Nanobody substitutions against SH3 domain-binding glutamic acid-rich-like protein

The target is SH3 domain-binding glutamic acid-rich-like protein, and the sequence used may be one domain of it: MVIKVFIASSSGSTAIKKQQQDIMGFLTVNKIDFEECDIVTSEDNRKWMREHVPEDFRPTTGVPLPPQIFNEEHYCGNYEAFFDAREEHAVYAFLGLTAPPGSKEAEALTRREQQ
The starting binder is a nanobody, with residues numbered sequentially along the chain: QVQLVESGGGLVQAGGTLKLSCAASGSISSFFTMAWYRQAPGKQRELVASINVISATRYADSVKGRFTISKDNAENTLYLRMNSLKPEDTAVYYCKATRPLDEKWYDYWGQGTQVTVSS

A model of the two together, with the target as the first chain:
């Protein structure tokens, strides 16, 4: 399974830049392998992202904005969904990955199953 | 394997309310996504609502504000509460669950429950 993070390498938005750094920094620190899919340097990446982000995650004005997170072709979410997953210690589940044994995420999953 | 069994369908007059249930044979907290689809006669099966592992929800435009998806991890059950039902909501409703296992994605479907909304 390959985590793909769609990003804009030359975004004019400080918010988008920070969101991309927050996601990629988290994945790096936790040793989660991922591919950066830059929509500025690759039209194929741009088209693919636009075709695969669900309509409910698009702005009313049309085109989904980076960052967007996928596990292969399966949509995980945008920055807001990632942030919520991290607050709940559910990032591995959000990414469709198995949490490491003994992690806070594995512990949180066990608590949710027992509720 | 996981079994999904829908219930709660039936005949209801327009403006009415139904609550669908989808009982899973195993823990639903392991699913990446659970969803309700529907298929009306002569139409393609369409997504109605979905809920992911962190309880983020998604709705088809035609049902927003009227339908609510929820899940109960302790009861291993997915729900769809349908308010303000319209004749165009008439369809067979299917429960779907999706999860990764051994680096491969698996989809599980129920057999469906009929919802009929009379005018």
């Amino acid at each position: 399974m390959v985590i793909k993070v769609f990003i804009a390498s030359s975004s004019g938005s400080t918010a988008i830049k920070k969101q991309q750094q927050d996601i990629m920094g988290f994945l790096t620190v936790n040793k989660i392998d991922f591919e950066e899919c830059d929509i500025v340097t690759s039209e194929d990446n741009r088209k693919w992202m636009r075709e695969h982000v669900p309509e409910d995650f698009r702005p009313t004005t049309g085109v989904p904005l980076p960052p967007q997170i996928f596990n292969e072709e399966h949509y995980c979410g945008n920055y807001e969904a990632f942030f919520d997953a991290r607050e709940e210690h559910a990032v591995y589940a959000f990414l469709g990955l198995t949490a490491p044994p003994g992690s806070k995420e594995a512990e949180a999953l066990t608590r949710r199953e027992q509720q | 394997q996981v079994q999904l069994v829908e219930s709660g369908g039936g005949l209801v007059q327009a403006g009415g309310t139904l609550k669908l249930s989808c009982a899973a044979s195993g823990s639903i907290s392991s699913f990446f996504t659970m969803a309700w689809y529907r298929q009306a006669p002569g139409k393609q099966r369409e997504l109605v609502a979905s809920i992911n592992v962190i309880s983020a929800t998604r709705y088809a435009d035609s049902v927003k504000g009227r339908f609510t998806i929820s899940k109960d991890n302790a009861e291993n059950t997915l729900y769809l509460r349908m308010n303000s039902l319209k004749p165009e909501d008439t369809a067979v409703y299917y429960c779907k669950a999706t999860r990764p296992l051994d680096e491969k994605w698996y989809d599980y479907w129920g057999q469906g429950t009929q919802v009929t909304v009379s005018s």
The structures here are computed, and so is every verdict on binding, which comes from those modelled complexes and not from measurement.

The first design makes two substitutions in the binder, F to I at position 32 in CDR1 and P to L at position 100 in CDR3. It is predicted to bind much worse than the starting nanobody, which stays the current lead. In the lead, F32 sits against target residues Y75, C76 and G96, while P100 touches M1 and G96. With both changed, the model finds no reliable placement. I32 lacks the aromatic ring of F32, which may matter, but the pair cannot be separated here.

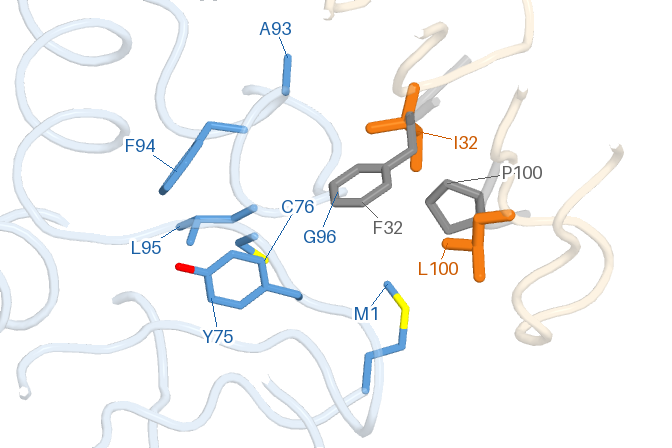
F to I at position 32 and P to L at position 100, with the old side chains gray, the new ones orange and target residues including M1, Y75, C76 and G96 blue. Dashes in these pictures mark polar contacts in a single prediction; the text counts only contacts that most of the models share.

The next design combines R to K at position 58 in CDR2 with W to T at position 105 in CDR3. The predicted effect is strongly negative, and the lead is unchanged. R58 lies against P54 and D56 of the target; W105 covers M1, N71 and H74 and also hydrogen-bonds to H74. K58 keeps the positive charge, whereas T105 is far smaller than W105, so lost contact area is one possible reason. No dependable pose emerges, and the two effects stay entangled.

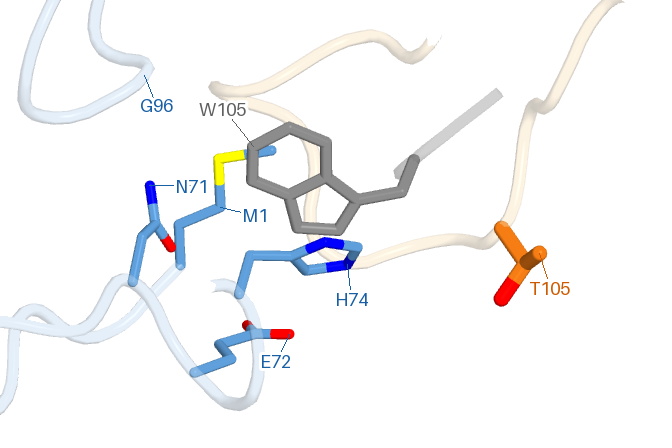
W to T at position 105, laid onto the earlier design's pose, near M1, N71, E72, H74 and G96 of the target.

A single substitution follows, Y to D at position 59 in CDR2. This design is predicted to bind better, and it becomes the current lead. The binder's backbone at position 59 hydrogen-bonds to target D56 both before and after, so that link does not depend on the side chain. Elsewhere, S30 gains contact with L109 and I54 with F94, while F32 lets go of Y75. These contacts do not clearly explain the gain, especially as D59 brings a negative charge close to an acidic residue.

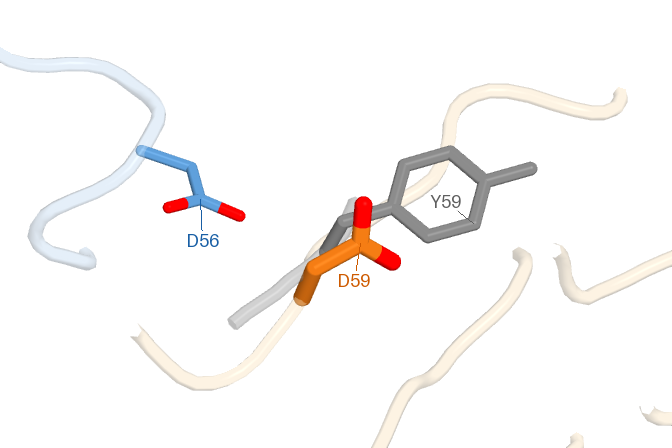
Y to D at position 59, beside target residue D56.

Now S becomes F at position 27 and F becomes Y at position 32, both in CDR1. Predicted binding is greatly diminished, so the lead with D59 stands. There, S27 touches target E113, and F32 rests against H74, C76 and G96. Y32 keeps an aromatic ring but adds a polar hydroxyl, and F27 puts a bulky hydrophobic group near an acidic residue. Either could be unwelcome, but the model offers no trustworthy pose from which to choose.

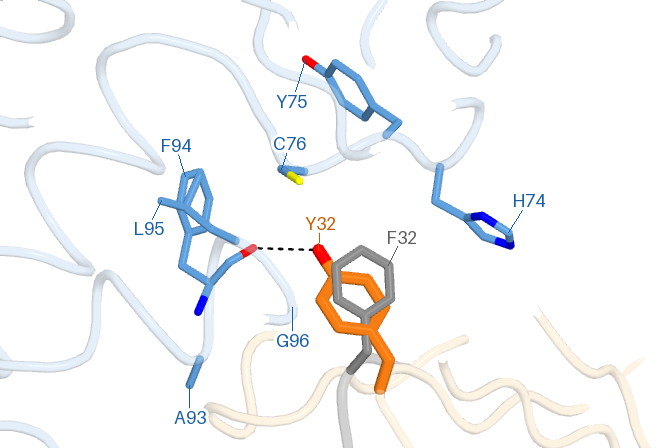
F to Y at position 32, with target residues H74, Y75, C76, A93, F94, L95 and G96.

Another CDR1 pair comes next: S to E at position 30 and F to V at position 32. The design is predicted to bind worse, and the lead is kept. S30 gives up its contact with L109, and E30 finds no lasting partner. V32 makes only slight contact with H74, A93, F94 and G96, plausibly because it is smaller than F32. The whole pose also shifts: S29 now meets E113 and L47 meets D56, while V53 loses F94. The loss cannot be assigned to one substitution.

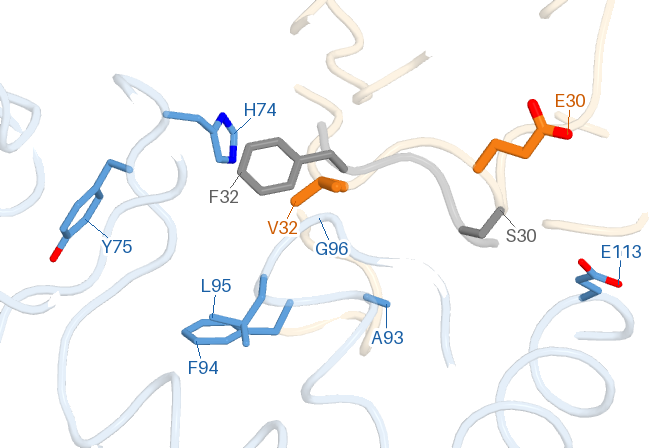
S to E at position 30 and F to V at position 32, near target residues including H74, F94, G96 and E113.

The following design joins F to T at position 32 in CDR1 with N to Y at position 52 in CDR2. It is predicted to bind much worse, leaving the lead as it was. F32 contributes an aromatic face against H74, C76 and G96; T32 is smaller and more polar, which may suit that surface poorly. N52 has only a light touch on C76, and Y52 is much bulkier. Neither new side chain can be placed with confidence, so the blame remains shared.

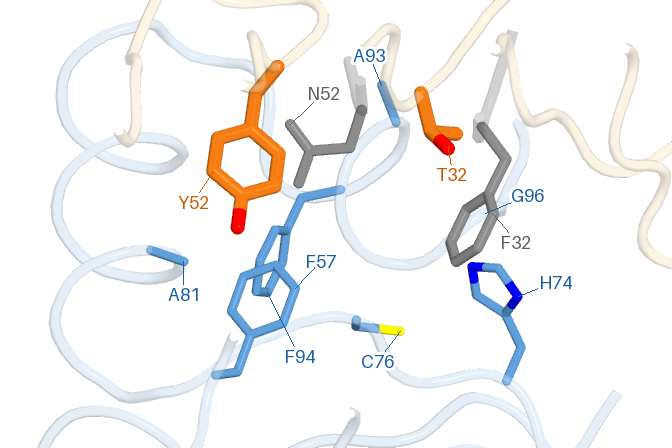
F to T at position 32 and N to Y at position 52, near target residues including F57, H74, C76, A81 and G96.

Next come S to N at position 27 in CDR1 and I to V at position 54 in CDR2. Binding is predicted to be worse, and the pair is not carried forward. N27 has only glancing contact with L109, R112 and E113, where S27 had a firmer one with E113. V54 still meets the target helix at A81, A85 and F94 and adds D84, while F32 gains L95. The contact lists do not show a clear cause, though V54 is slightly smaller than I54.

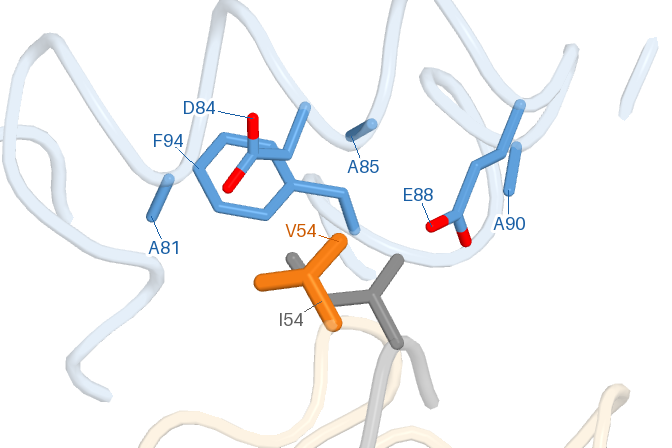
I to V at position 54, with target residues A81, D84, A85, E88, A90 and F94.

This design tests one substitution in CDR3, W to Q at position 105. The predicted effect is strongly negative, and the lead still has W105. That residue lies across M1, N71 and H74 and hydrogen-bonds to H74. Q105 is polar but smaller and has no aromatic ring, so it may not replace those contacts in this sequence. With no credible pose for the variant, that reading stays tentative.

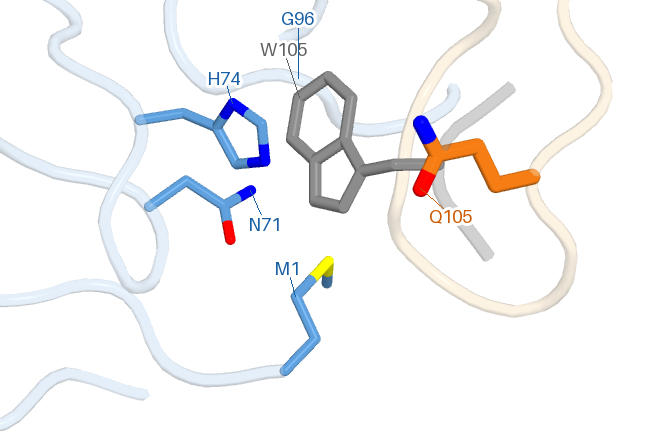
W to Q at position 105, with target residues M1, N71, H74 and G96.

S to A at position 29 in CDR1 is paired with A to L at position 56 in CDR2. Together they are predicted to boost binding strongly, and this design becomes the current lead. S29 loses its hydrogen bond to E113, but A29 settles against R112 and E113. L56 reaches A81 on the target helix, where A56 had no stable contact; its larger hydrophobic side chain may help. F32 regains Y75, I54 gains D84 but loses F94, and N73 hydrogen-bonds to the backbone of R112. The pair shares the credit.

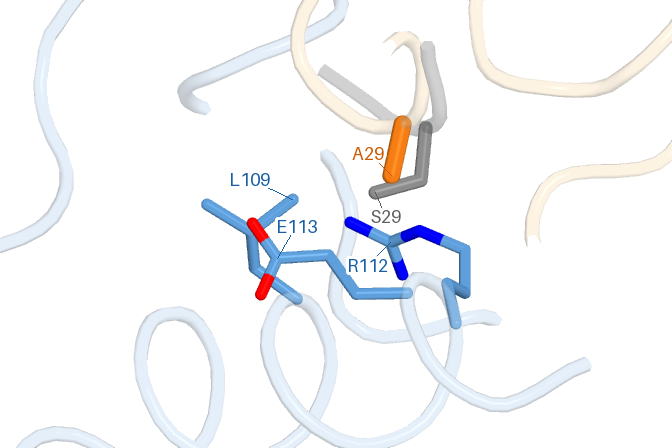
S to A at position 29, with target residues L109, R112 and E113.

On this new background, I becomes F at position 54 in CDR2 and T becomes V at position 98 in CDR3. The design is predicted to bind much worse, and the lead does not change. I54 nestles against A81, D84, A85 and E88 on the helix, and the bulkier F54 may not fit there. T98 only grazes H74, so its part is harder to judge. The model commits to no pose, and the substitutions were not tried separately.

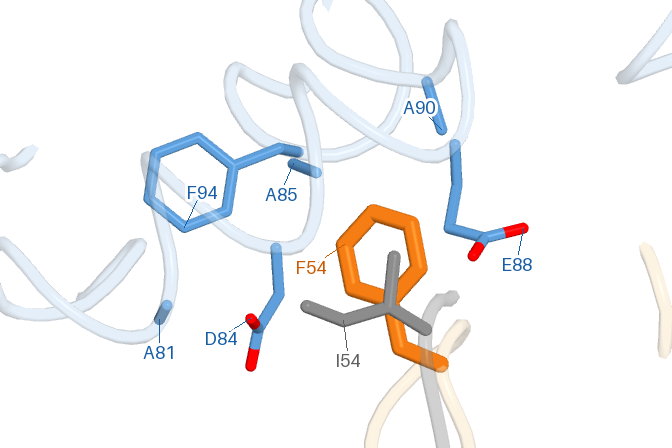
I to F at position 54, with target residues A81, D84, A85, E88, A90 and F94.

Then F changes to L at position 32 in CDR1, and L to G at position 56 in CDR2. Predicted binding falls sharply, so both lead residues are retained. F32 touches H74, Y75, C76 and G96, and L56 touches A81. L32 is still hydrophobic but not aromatic, while G56 has no side chain with which to reach A81. Both losses could contribute, though the modelled complex is too uncertain to weigh them.

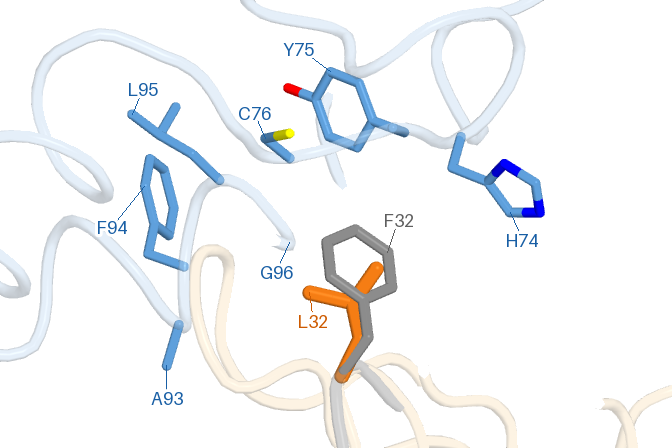
F to L at position 32, laid onto the earlier design's pose, near target residues including H74, Y75, C76 and G96.

In the next design, R to S at position 58 in CDR2 accompanies W to T at position 105 in CDR3. It is predicted to bind better and becomes the current lead. S58 gives up P54 but stays against D56 and F57 and hydrogen-bonds to D56, a fitting role for a small polar residue. T105 has no stable target contact, so W105's contacts with M1, N71 and H74, and its hydrogen bonds to E72 and H74, disappear. Meanwhile P100 gains L97, F32 exchanges Y75 for L95, and S27 regains E113. W105 is evidently not indispensable in the model, but the gain belongs to the pair.

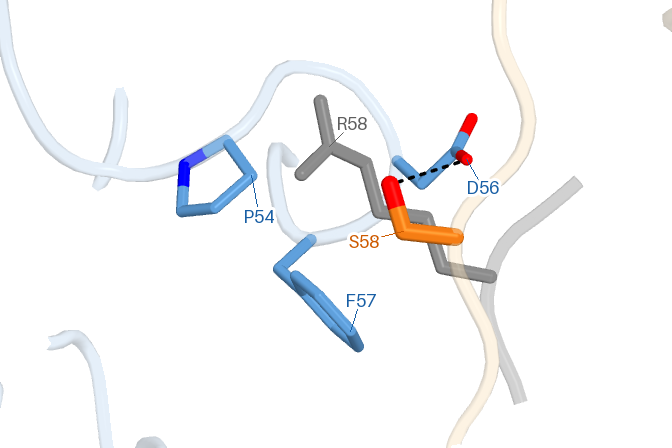
R to S at position 58, with target residues P54, D56 and F57.

Two substitutions to N follow: F to N at position 32 in CDR1 and D to N at position 59 in CDR2. The design is predicted to bind far worse, and the lead keeps F32 and D59. F32 now spans H74, C76, F94, L95 and G96, a largely hydrophobic setting that polar N32 may serve badly. N59 removes the negative charge of D59, whose backbone hydrogen-bonds to D56. Without a reliable pose, the harm cannot be divided between them.

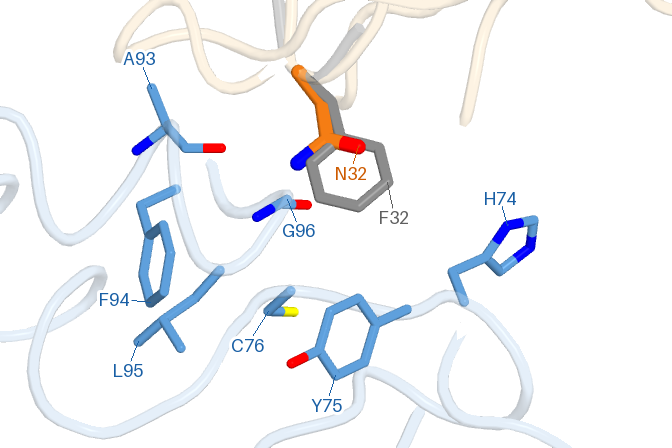
F to N at position 32, laid onto the earlier design's pose, near target residues including H74, C76, F94, L95 and G96.

Two neighbours in CDR3 change together, L to I at position 101 and D to F at position 102. Predicted binding drops heavily, and the lead remains in place. L101 touches N71, H74 and G96 and shares a backbone-to-backbone hydrogen bond with G96. D102 lies against M1, L97 and T98, and its side chain hydrogen-bonds to T98, including that residue's backbone. F102 cannot supply such side-chain hydrogen bonds, a likely part of the problem, though L101I is untested alone.

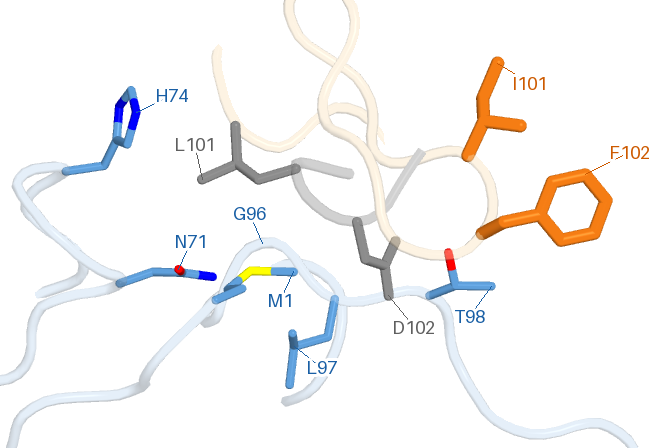
L to I at position 101 and D to F at position 102, laid onto the earlier design's pose, near M1, N71, H74, G96, L97 and T98 of the target.

A lone CDR3 substitution is next, P to Y at position 100. It is predicted to diminish binding greatly, and P100 stays in the lead. P100 sits against the target loop at L97 and T98. Y100 is much larger and may not fit in the same space, but the model gives no firm arrangement to confirm this. As the only change, it ties the predicted loss to this position.

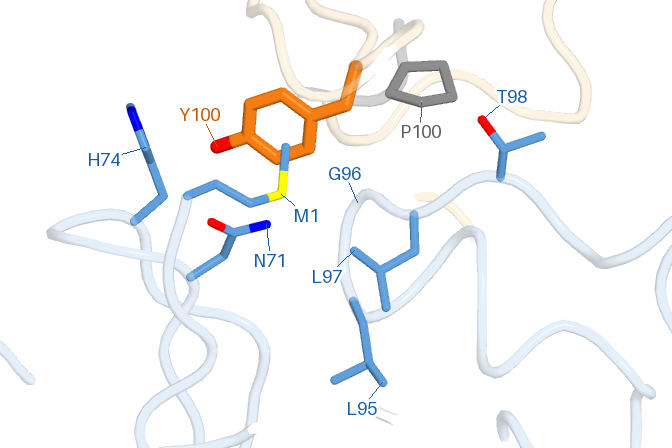
P to Y at position 100, with target residues M1, N71, H74, L95, G96, L97 and T98.

At the same position, this design takes P to L at position 100, again alone. The predicted effect is strongly negative, and the lead is unaltered. Here the new contacts are visible: L100 leaves L97 and T98 for M1, N71, H74 and G96. T105 gains a hydrogen bond to H74, but L101 loses N71 and H74, and F32 loses F94. L100 may be displacing its neighbour L101, so its extra contacts need not mean better predicted binding.

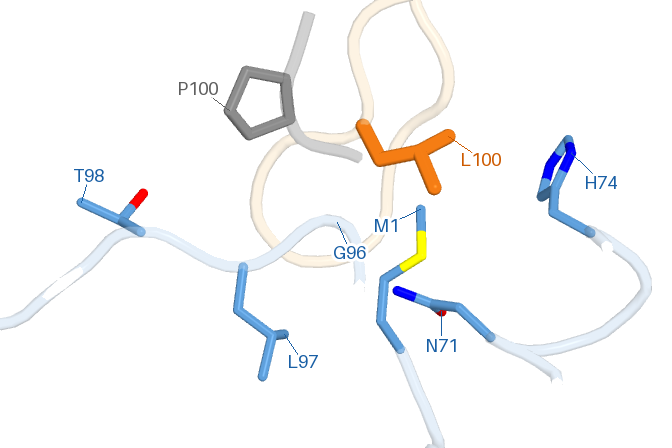
P to L at position 100, with target residues M1, N71, H74, G96, L97 and T98.

Another pair brings S to G at position 27 in CDR1 and D to R at position 102 in CDR3. Binding is predicted to be much worse, and neither substitution is kept. S27 touches E113, a contact G27 has no side chain to make. R102 reverses the charge of D102, which hydrogen-bonds to T98 and lies against M1 and L97. That reversal is a plausible cause, but the pose is unresolved and the pair untested apart.

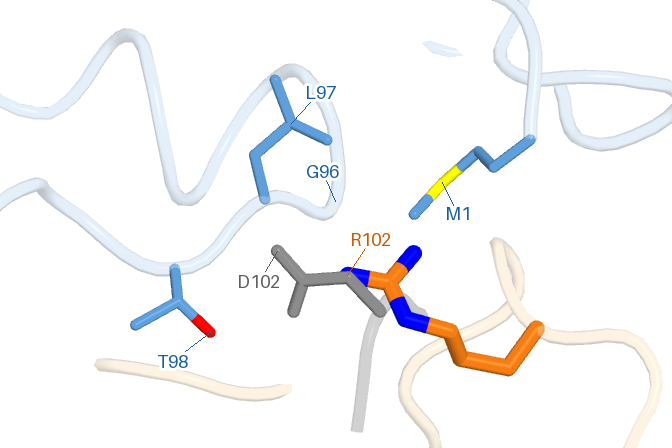
D to R at position 102, laid onto the earlier design's pose, near M1, G96, L97 and T98 of the target.

T to E at position 57 in CDR2 is now combined with D to Y at position 102 in CDR3. The design is predicted to bind far worse, and the lead carries on. T57 only brushes D56 and F57; E57 would bring negative charge near acidic D56. Y102 replaces the small, charged D102 with a large aromatic residue where hydrogen bonds to T98 had formed. Either change may hurt, and no settled pose distinguishes them.

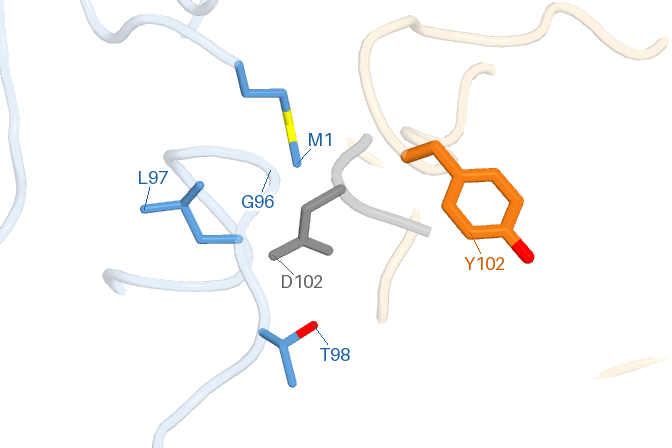
D to Y at position 102, with target residues M1, G96, L97 and T98.

The next substitution is S to D at position 58 in CDR2, made alone. Predicted binding is much worse, and S58 remains. S58 hydrogen-bonds to D56 and also touches F57. D58 probably adds like-charge repulsion against D56, although the model yields no confident pose to show it.

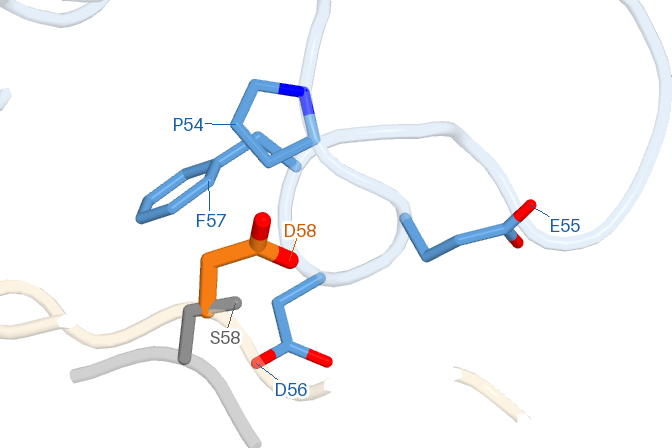
S to D at position 58, with target residues P54, E55, D56 and F57.

The overall best is therefore the lead carrying A29, L56, S58, D59 and T105, with predicted binding far better than that of the starting nanobody: QVQLVESGGGLVQAGGTLKLSCAASGSIASFFTMAWYRQAPGKQRELVASINVISLTSDADSVKGRFTISKDNAENTLYLRMNSLKPEDTAVYYCKATRPLDEKTYDYWGQGTQVTVSS

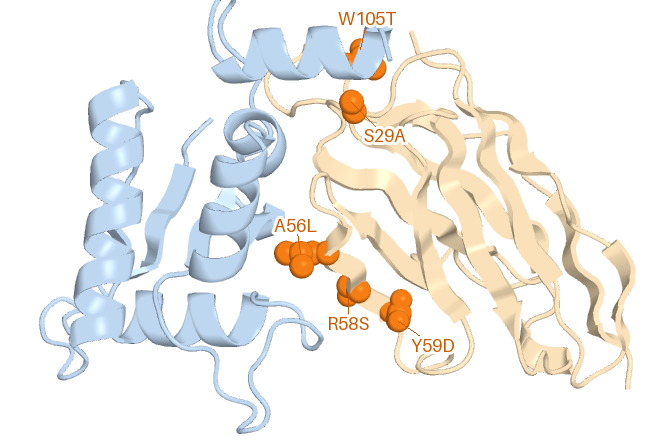
The whole complex, with the target pale blue, the binder pale orange and the side chains that differ from the start shown as orange spheres.

What this target appears to want, as far as the predictions go, is a binder whose three CDRs each keep a distinct job. In CDR1, they favor F at position 32, against H74, C76, F94, L95 and G96. I, L, V, T, N and even Y all accompany predicted losses there, but always beside a second substitution, so the preference is consistent without being isolated. A29 is favored only as L56's partner, and the small S27 is best left alone, with similar doubt.

In CDR2, the predictions favor medium-sized hydrophobic side chains facing the helix: I54 near A81 and A85, and L56 near A81 and F57. Around acidic D56, they favor small, polar S58 and advise against D58, which fails on its own. This is no blanket rule against acids, since D59 is predicted to help when introduced alone. K64, never varied, forms a salt bridge with D56 and is a sensible residue to keep.

In CDR3, P100 has the clearest support: both L and Y are predicted to do serious harm as single substitutions. L101 and D102 are worth keeping for their contacts with the strand and loop at H74, G96, L97 and T98; F, R and Y at position 102 all coincide with large predicted losses, though never alone. Position 105 depends on its surroundings. Q fails in place of W, and T fails beside K58 yet is accepted beside S58 in a later background. A residue with many contacts is therefore not always essential, and a substitution that adds contacts, as L100 does, is not always an improvement.